Interviewer: What surface does the binder cover?

Designer: A patch of helices and flanking loops on a DUF1844 domain-containing protein from a Planctomycetota bacterium. It mixes hydrophobic side chains with charged ones.

Interviewer: The target sequence is: MAASDPGMPDPADAQPRTMTFLTFLRGLANEALIQFGSIPHPLTGERSVNLPYAAATVEILGILLDKSEGRRTPEEDEYLRTVVKSLGERLAKARAESAGTP

The starting design, a 68-residue minibinder, is: GLRRLLAELERYMRLLEKRDPEFAIALFGFIMVLQAMISGALRVSPELREKIVRRARRAIREAKRRLA

Structure prediction before any mutation:
């Protein structure tokens, strides 16, 4: 029996969140926004900009949109289409700003 | 506690996903961190925990303004 800590559930009550495709997509979208510098990192509170990594994450979401066609629930389909569009627009805007600032 | 804060974040994330998808994406970041803290997968100093909770509560206040 693990030593109890009031803020720590025992092993019988501790279960990992079920990973779903939707949860996975939400995590990727969050990572992209952090890499854009659009939001601070939720753990550290720090902002950073890494456009190559943000672009790669948006590309991954686009690949998932293509490769999962016909295999998504309506909720997954709506979410993925929304974030690919929104983050793709953000990427295009970020690239335009970088090109204008040598 | 942390579980009540998590439930609020999840509620506002779902309410905002269609109308403000990027802000909902931001709320999910706090959801992941809080879930990891509750499960024991992430252990942080009391000082960092307080900072995370303050930022999450600020995000909830902002979510309320965006829904008004």
């Amino acid at each position: 029996m693990a030593a109890s800590d009031p803020g720590m559930p025992d092993p019988a009550d501790a279960q990992p969140r079920t990973m779903t495709f939707l949860t996975f997509l939400r995590g990727l979208a969050n990572e992209a926004l952090i890499q854009f510098g659009s939001i601070p990192h939720p753990l550290t509170g720090e902002r950073s900009v890494n456009l190559p990594y943000a672009a790669a994450t948006v590309e991954i979401l686009g690949i998932l949109l293509d490769k999962s066609e016909g295999r998504r629930t309506p909720e997954e389909d709506e979410y993925l289409r929304t974030v690919v569009k929104s983050l793709g627009e953000r990427l295009a805007k970020a690239r335009a700003e970088s090109a204008g600032t040598p | 506690g942390l579980r009540r804060l998590l439930a609020e974040l999840e509620r506002y994330m779902r309410l905002l996903e269609k109308r403000d998808p990027e802000f909902a994406i931001a709320l999910f970041g706090f959801i992941m961190v809080l879930q990891a803290m509750i499960s024991g997968a992430l252990r942080v100093s009391p000082e960092l925990r307080e900072k995370i909770v303050r930022r999450a509560r600020r995000a909830i206040r902002e979510a309320k303004r965006r829904l008004a």

How do they meet?

Designer: The binder's second helix lies across target Arg26 to Leu33 and reaches the loop around Pro42, while its first helix faces target Arg17, Arg26 and Tyr79. All structures and binding effects here come from a model's assessment of the interface, with nothing measured.

Interviewer: What do the binder substitutions Met13→Glu and Ala26→Lys do to affinity?

Designer: They reduce it sharply in the prediction. Glu13 forms a salt bridge with target Arg26, where methionine rested, and Lys26 takes over alanine's contact with target Ile39. Both put charge where nonpolar side chains sat, which may cost more than the bridge repays.

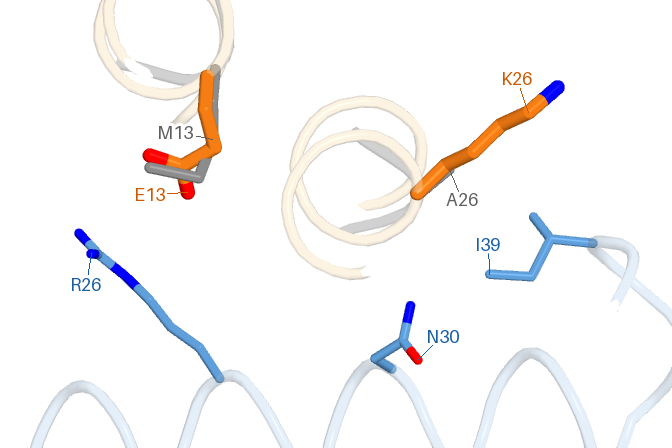
Met13→Glu and Ala26→Lys near target Arg26 and Ile39, with old side chains gray, new ones orange and target residues blue. Throughout, dashed lines are the polar contacts of just the one model drawn; only those that persist from model to model count as bonds in the text.

Interviewer: Should Gln35→Glu with Ala41→Pro be avoided?

Designer: No, predicted binding improves, and this mutant becomes the current lead. Glu35 lies against target Arg17 as glutamine did, now with a complementary charge. Position 41 has no lasting target contact either way, though proline might stiffen its loop. Either could be responsible.

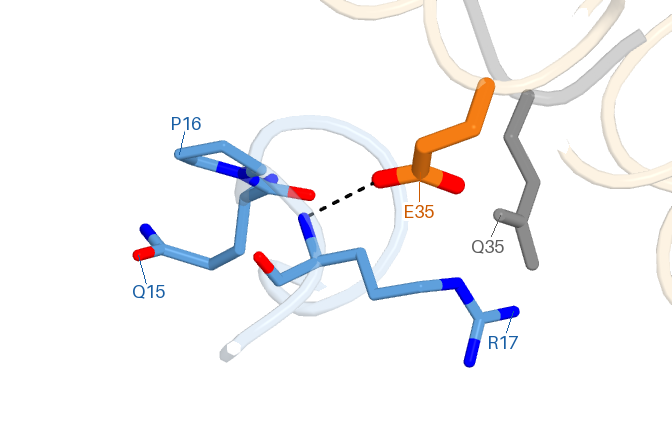
Gln35→Glu beside target Gln15, Pro16 and Arg17.

Interviewer: Can I add Lys18→Phe and Leu48→Lys without losing binding?

Designer: Yes, binding is expected to improve, so the current lead takes both. Position 18 gives up a salt bridge with target Glu78, but the ring settles against Glu78, Tyr79 and Thr82. Lys48 leans on target Leu43, which leucine only grazed, and binder Arg55 gains a hydrogen bond to the target's Pro42 backbone. Broader packing plausibly outweighs the lost bridge.

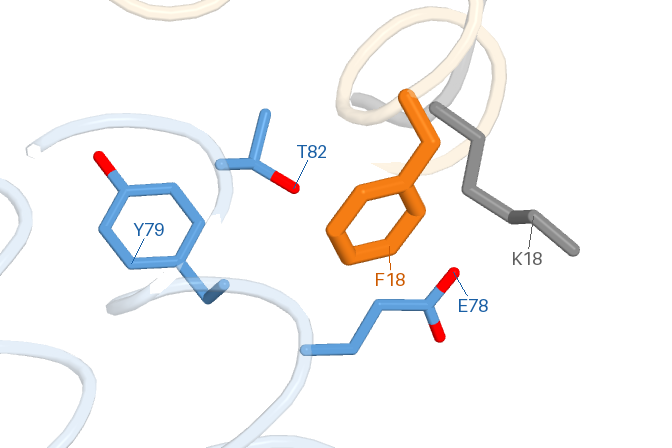
Lys18→Phe with target Glu78, Tyr79 and Thr82.

Interviewer: True or false: with Met13→Glu and Ala26→Tyr, the binder falls behind the current lead.

Designer: True, it is predicted to bind less well. Glu13 again bridges to target Arg26, and Tyr26 extends alanine's contact from target Ile39 to Pro40. Glu13 is common to both weaker mutants, which makes it suspect, but position 26 changes in both too.

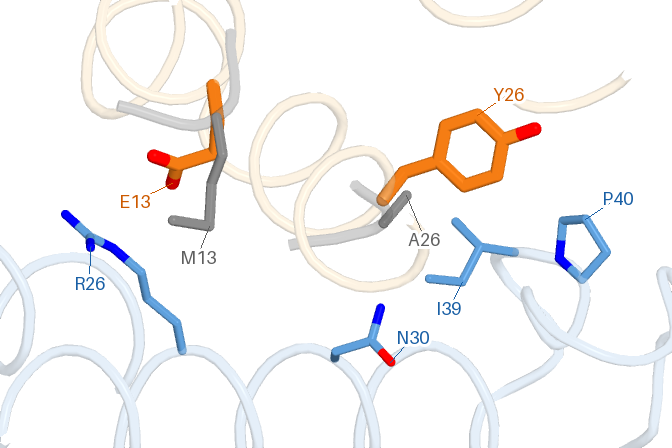
Met13→Glu and Ala26→Tyr near target Arg26, Ile39 and Pro40.

Interviewer: Give a verdict on Ile25→Lys with Ile38→His: tighter, looser or the same?

Designer: Far looser, by prediction, and the model cannot place the binder reliably. Ile25 nestles against target Ala29, Asn30 and Leu33, with a backbone hydrogen bond to Asn30, whereas Ile38 has no regular contact. Burying a charge at 25 is the likelier cause.

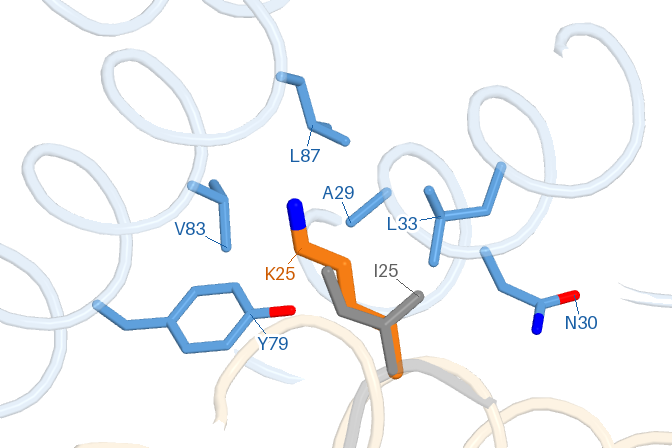
Ile25→Lys laid onto the earlier design's pose, near target Ala29, Asn30 and Leu33.

Interviewer: Is binding preserved with Lys48→Gly?

Designer: No, computed binding falls. Glycine has no side chain to replace lysine's contact with target Leu43, and it may also loosen the binder's third helix.

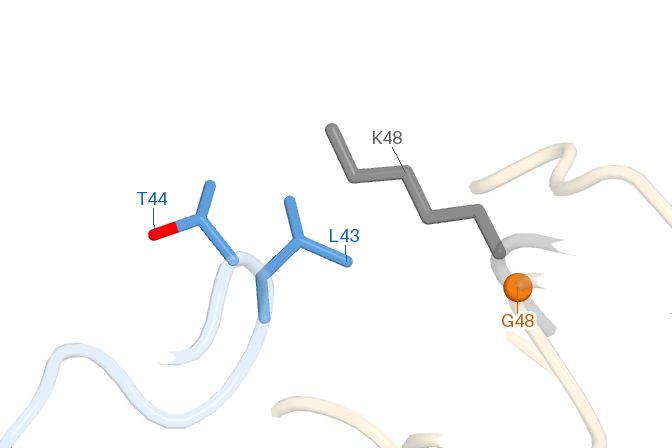
Lys48→Gly beside target Leu43 and Thr44.

Interviewer: What do Pro21→Asn and Lys48→Arg do to affinity?

Designer: They leave predicted affinity about where it is, and neither is kept. Proline sits on target Thr82, while asparagine only brushes Tyr79, Thr82, Val83 and Ser86. Arg48 touches target Leu43 more lightly than lysine, and binder Glu22 loses its hydrogen bond to target Ser86. The interface seems to tolerate this pair.

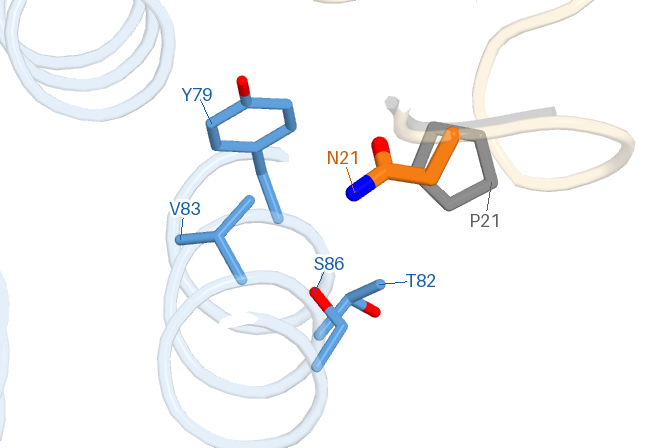
Pro21→Asn among target Tyr79, Thr82, Val83 and Ser86.

Interviewer: Should Glu17→Asn with Val33→Asp be avoided?

Designer: Yes, modelled binding drops steeply. Asn17 loses glutamate's salt bridge to target Arg26 and most of its contact with Tyr79. Asp33 only skims target Pro42, where valine fitted against Pro42 and Leu43, a greasy spot ill suited to charge. Binder Phe18 and Phe30 also lose contacts, and Ile25's new one with target Leu87 apparently cannot compensate.

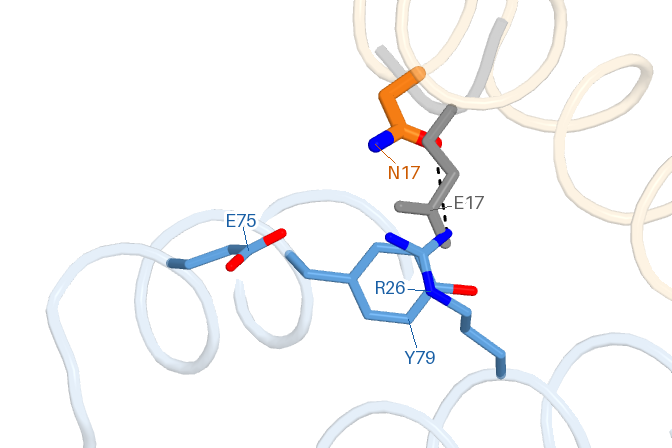
Glu17→Asn near target Arg26, Glu75 and Tyr79.

Interviewer: Can I add Arg3→Tyr and Ile38→Phe without losing binding?

Designer: No, binding is expected to drop. Neither position holds a target contact before or after, and binder Ile52 even gains one with target Leu43. The contacts don't explain this result.

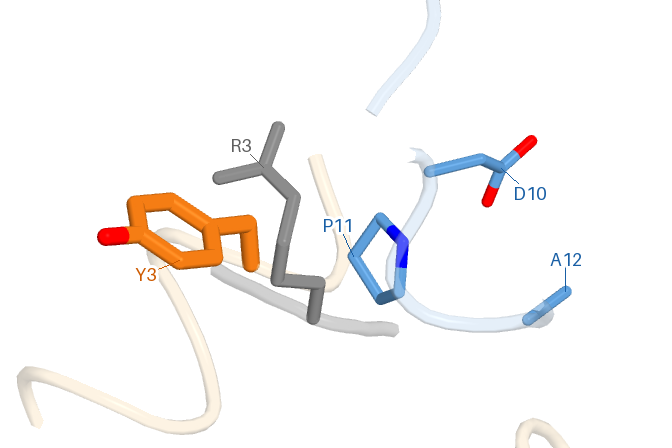
Arg3→Tyr with target Asp10, Pro11 and Ala12.

Interviewer: True or false: Glu10→Arg with Phe28→His falls behind the current lead.

Designer: True, predicted binding is weaker. Glu10's salt bridge to target Arg17 becomes a meeting of like charges, although Arg10 hydrogen-bonds to the backbone of target Asp13 and Gln15. His28 keeps phenylalanine's contact with target Arg26 but loses Gly27. Repulsion, poorer packing or both may outweigh the gains, which include a bridge from binder Arg14 to target Asp13.

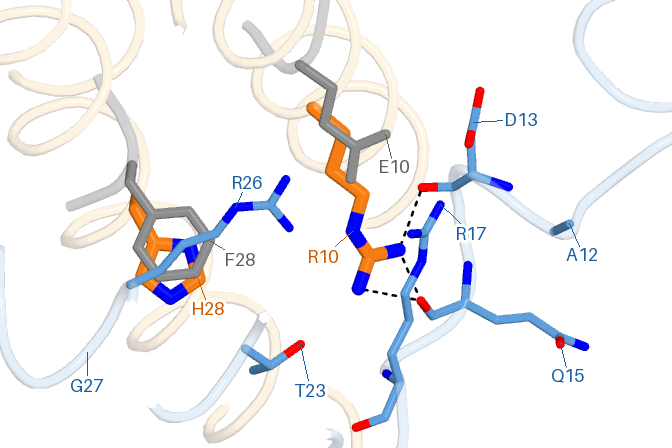
Glu10→Arg and Phe28→His near target Asp13, Arg17, Arg26 and Gly27.

Interviewer: Ile25→Val with Ile38→Leu: tighter, looser or the same?

Designer: Looser, as modelled. Valine keeps isoleucine's contacts with target Ala29, Asn30 and Leu33, and position 38 stays out of steady contact. The smaller valine may fill its space less well, but every mutant that alters Ile38 has also lost ground, so the cause is open.

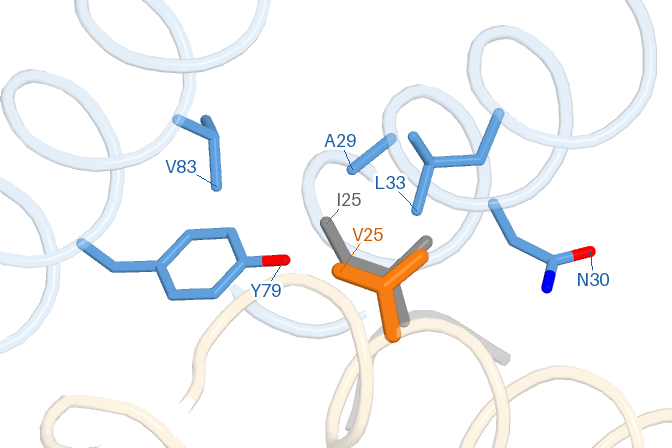
Ile25→Val against target Ala29, Asn30 and Leu33.

Interviewer: Is binding preserved with Met13→Gln and Phe18→Lys?

Designer: No, it is predicted to decline. Gln13 makes only faint contact with target Arg26, where methionine lay snugly. Lys18 recovers the salt bridge to target Glu78 but surrenders the ring's packing, and binder Pro21 and Glu22 lose their hold on target Thr82 and Ser86. That fits a preference for phenylalanine, though Gln13 may share the blame.

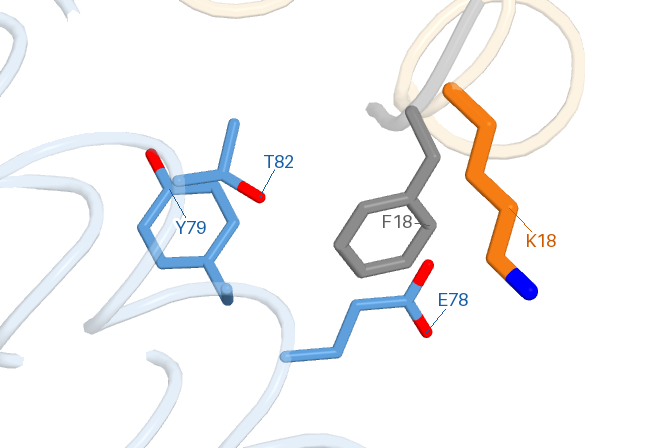
Phe18→Lys beside target Glu78, Tyr79 and Thr82.

Interviewer: What does Arg3→Asn do to affinity?

Designer: Essentially nothing in the prediction, so the current lead stands. Neither side chain stays in touch with the target. Arginine looks dispensable here, which hints that the earlier loss with Tyr3 and Phe38 comes from adding an aromatic ring at one site or both.

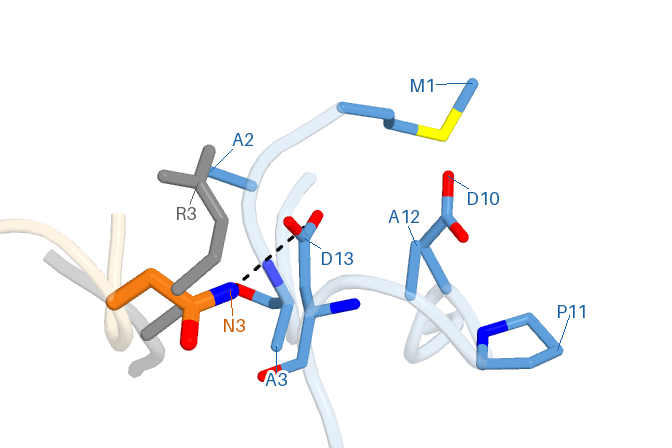
Arg3→Asn with target residues including Met1, Asp10 and Asp13.

Interviewer: Should Pro21→Ile be avoided?

Designer: No, it boosts predicted binding and joins the current lead. Proline rests on target Thr82 alone, while isoleucine reaches Tyr79 and Val83 as well. Asparagine only brushed these residues, so a branched hydrophobic side chain seems to fill the site better.

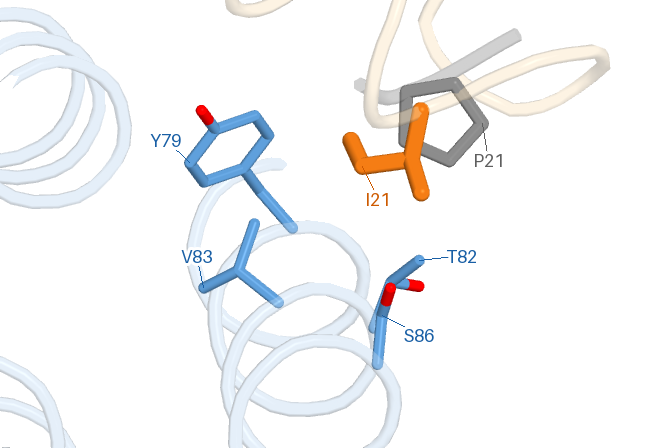
Pro21→Ile among target Tyr79, Thr82, Val83 and Ser86.

Interviewer: Can I add Glu17→Ile and Leu42→Ala without losing binding?

Designer: No, expected binding falls heavily, and no trustworthy bound arrangement emerges. Isoleucine cannot make Glu17's salt bridge to target Arg26, and alanine shortens the side chain that meets target Leu43. Both mutants lacking Glu17 fare very poorly, suggesting that it matters despite the like charge of target Glu75 nearby, but each carries another substitution.

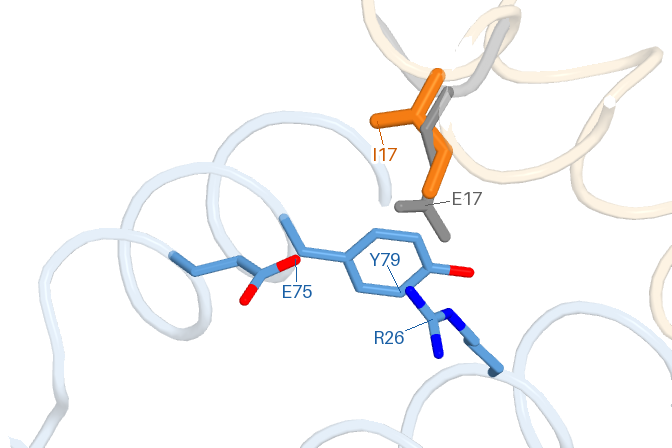
Glu17→Ile laid onto the earlier design's pose, near target Arg26, Glu75 and Tyr79.

Interviewer: True or false: Met13→Tyr falls behind the current lead.

Designer: True, it is predicted to bind far less well. Tyrosine keeps methionine's contact with target Arg26 and adds a hydrogen bond to it, and binder Ser39 gains contact with target Pro16. Those gains don't account for a loss. Perhaps methionine's flexible, nonpolar chain fits beside Arg26 in a way that a rigid ring, glutamate or glutamine cannot.

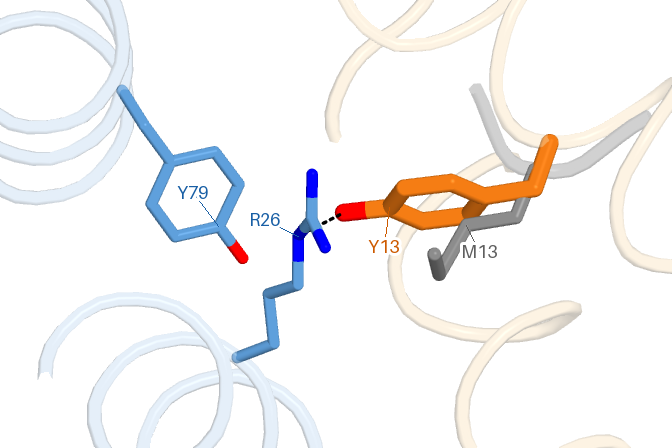
Met13→Tyr beside target Arg26 and Tyr79.

Interviewer: Which design comes out best overall?

Designer: The one carrying Lys18→Phe, Pro21→Ile, Gln35→Glu, Ala41→Pro and Leu48→Lys. Its predicted binding is far better than the starting design's, and its interface is modelled with confidence. Its sequence is: GLRRLLAELERYMRLLEFRDIEFAIALFGFIMVLEAMISGPLRVSPEKREKIVRRARRAIREAKRRLA

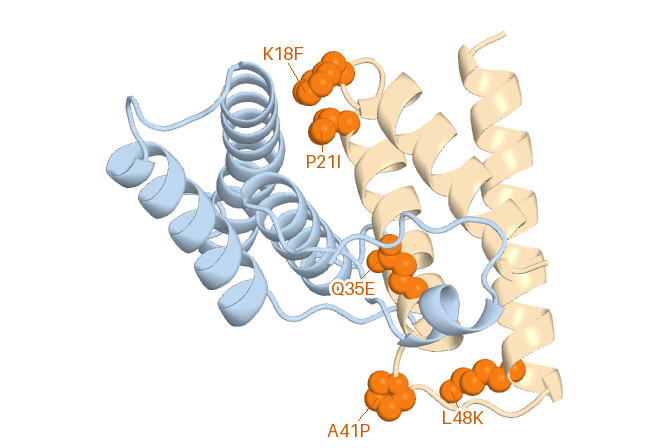
The final complex, with the target pale blue, the binder pale orange and side chains that differ from the start as orange spheres.

Interviewer: So what does this target want from a binder?

Designer: The predictions favor hydrophobic packing bordered by acidic side chains. On the binder, that means Phe18 and Ile21 around target Tyr79, Ile25 against Ala29, Asn30 and Leu33, and Phe28 and Met32 over Gly27. Binder Phe30, Val33 and Leu42 cover the target's Pro42 and Leu43, whose backbone Arg55 hydrogen-bonds. The target's arginines take acidic partners: Glu10 and Glu35 for Arg17, Glu17 for Arg26, and Glu22 for Arg90.

The predictions also favor keeping methionine at binder position 13, alanine at 26 and isoleucine at 38. They disfavor charge at 25 or 33, a positive charge facing target Arg17, and glycine at 48, although much of this rests on paired substitutions. An extra salt bridge or hydrogen bond is no assurance of better predicted binding, and the clearest single gain comes from fuller hydrophobic packing at position 21.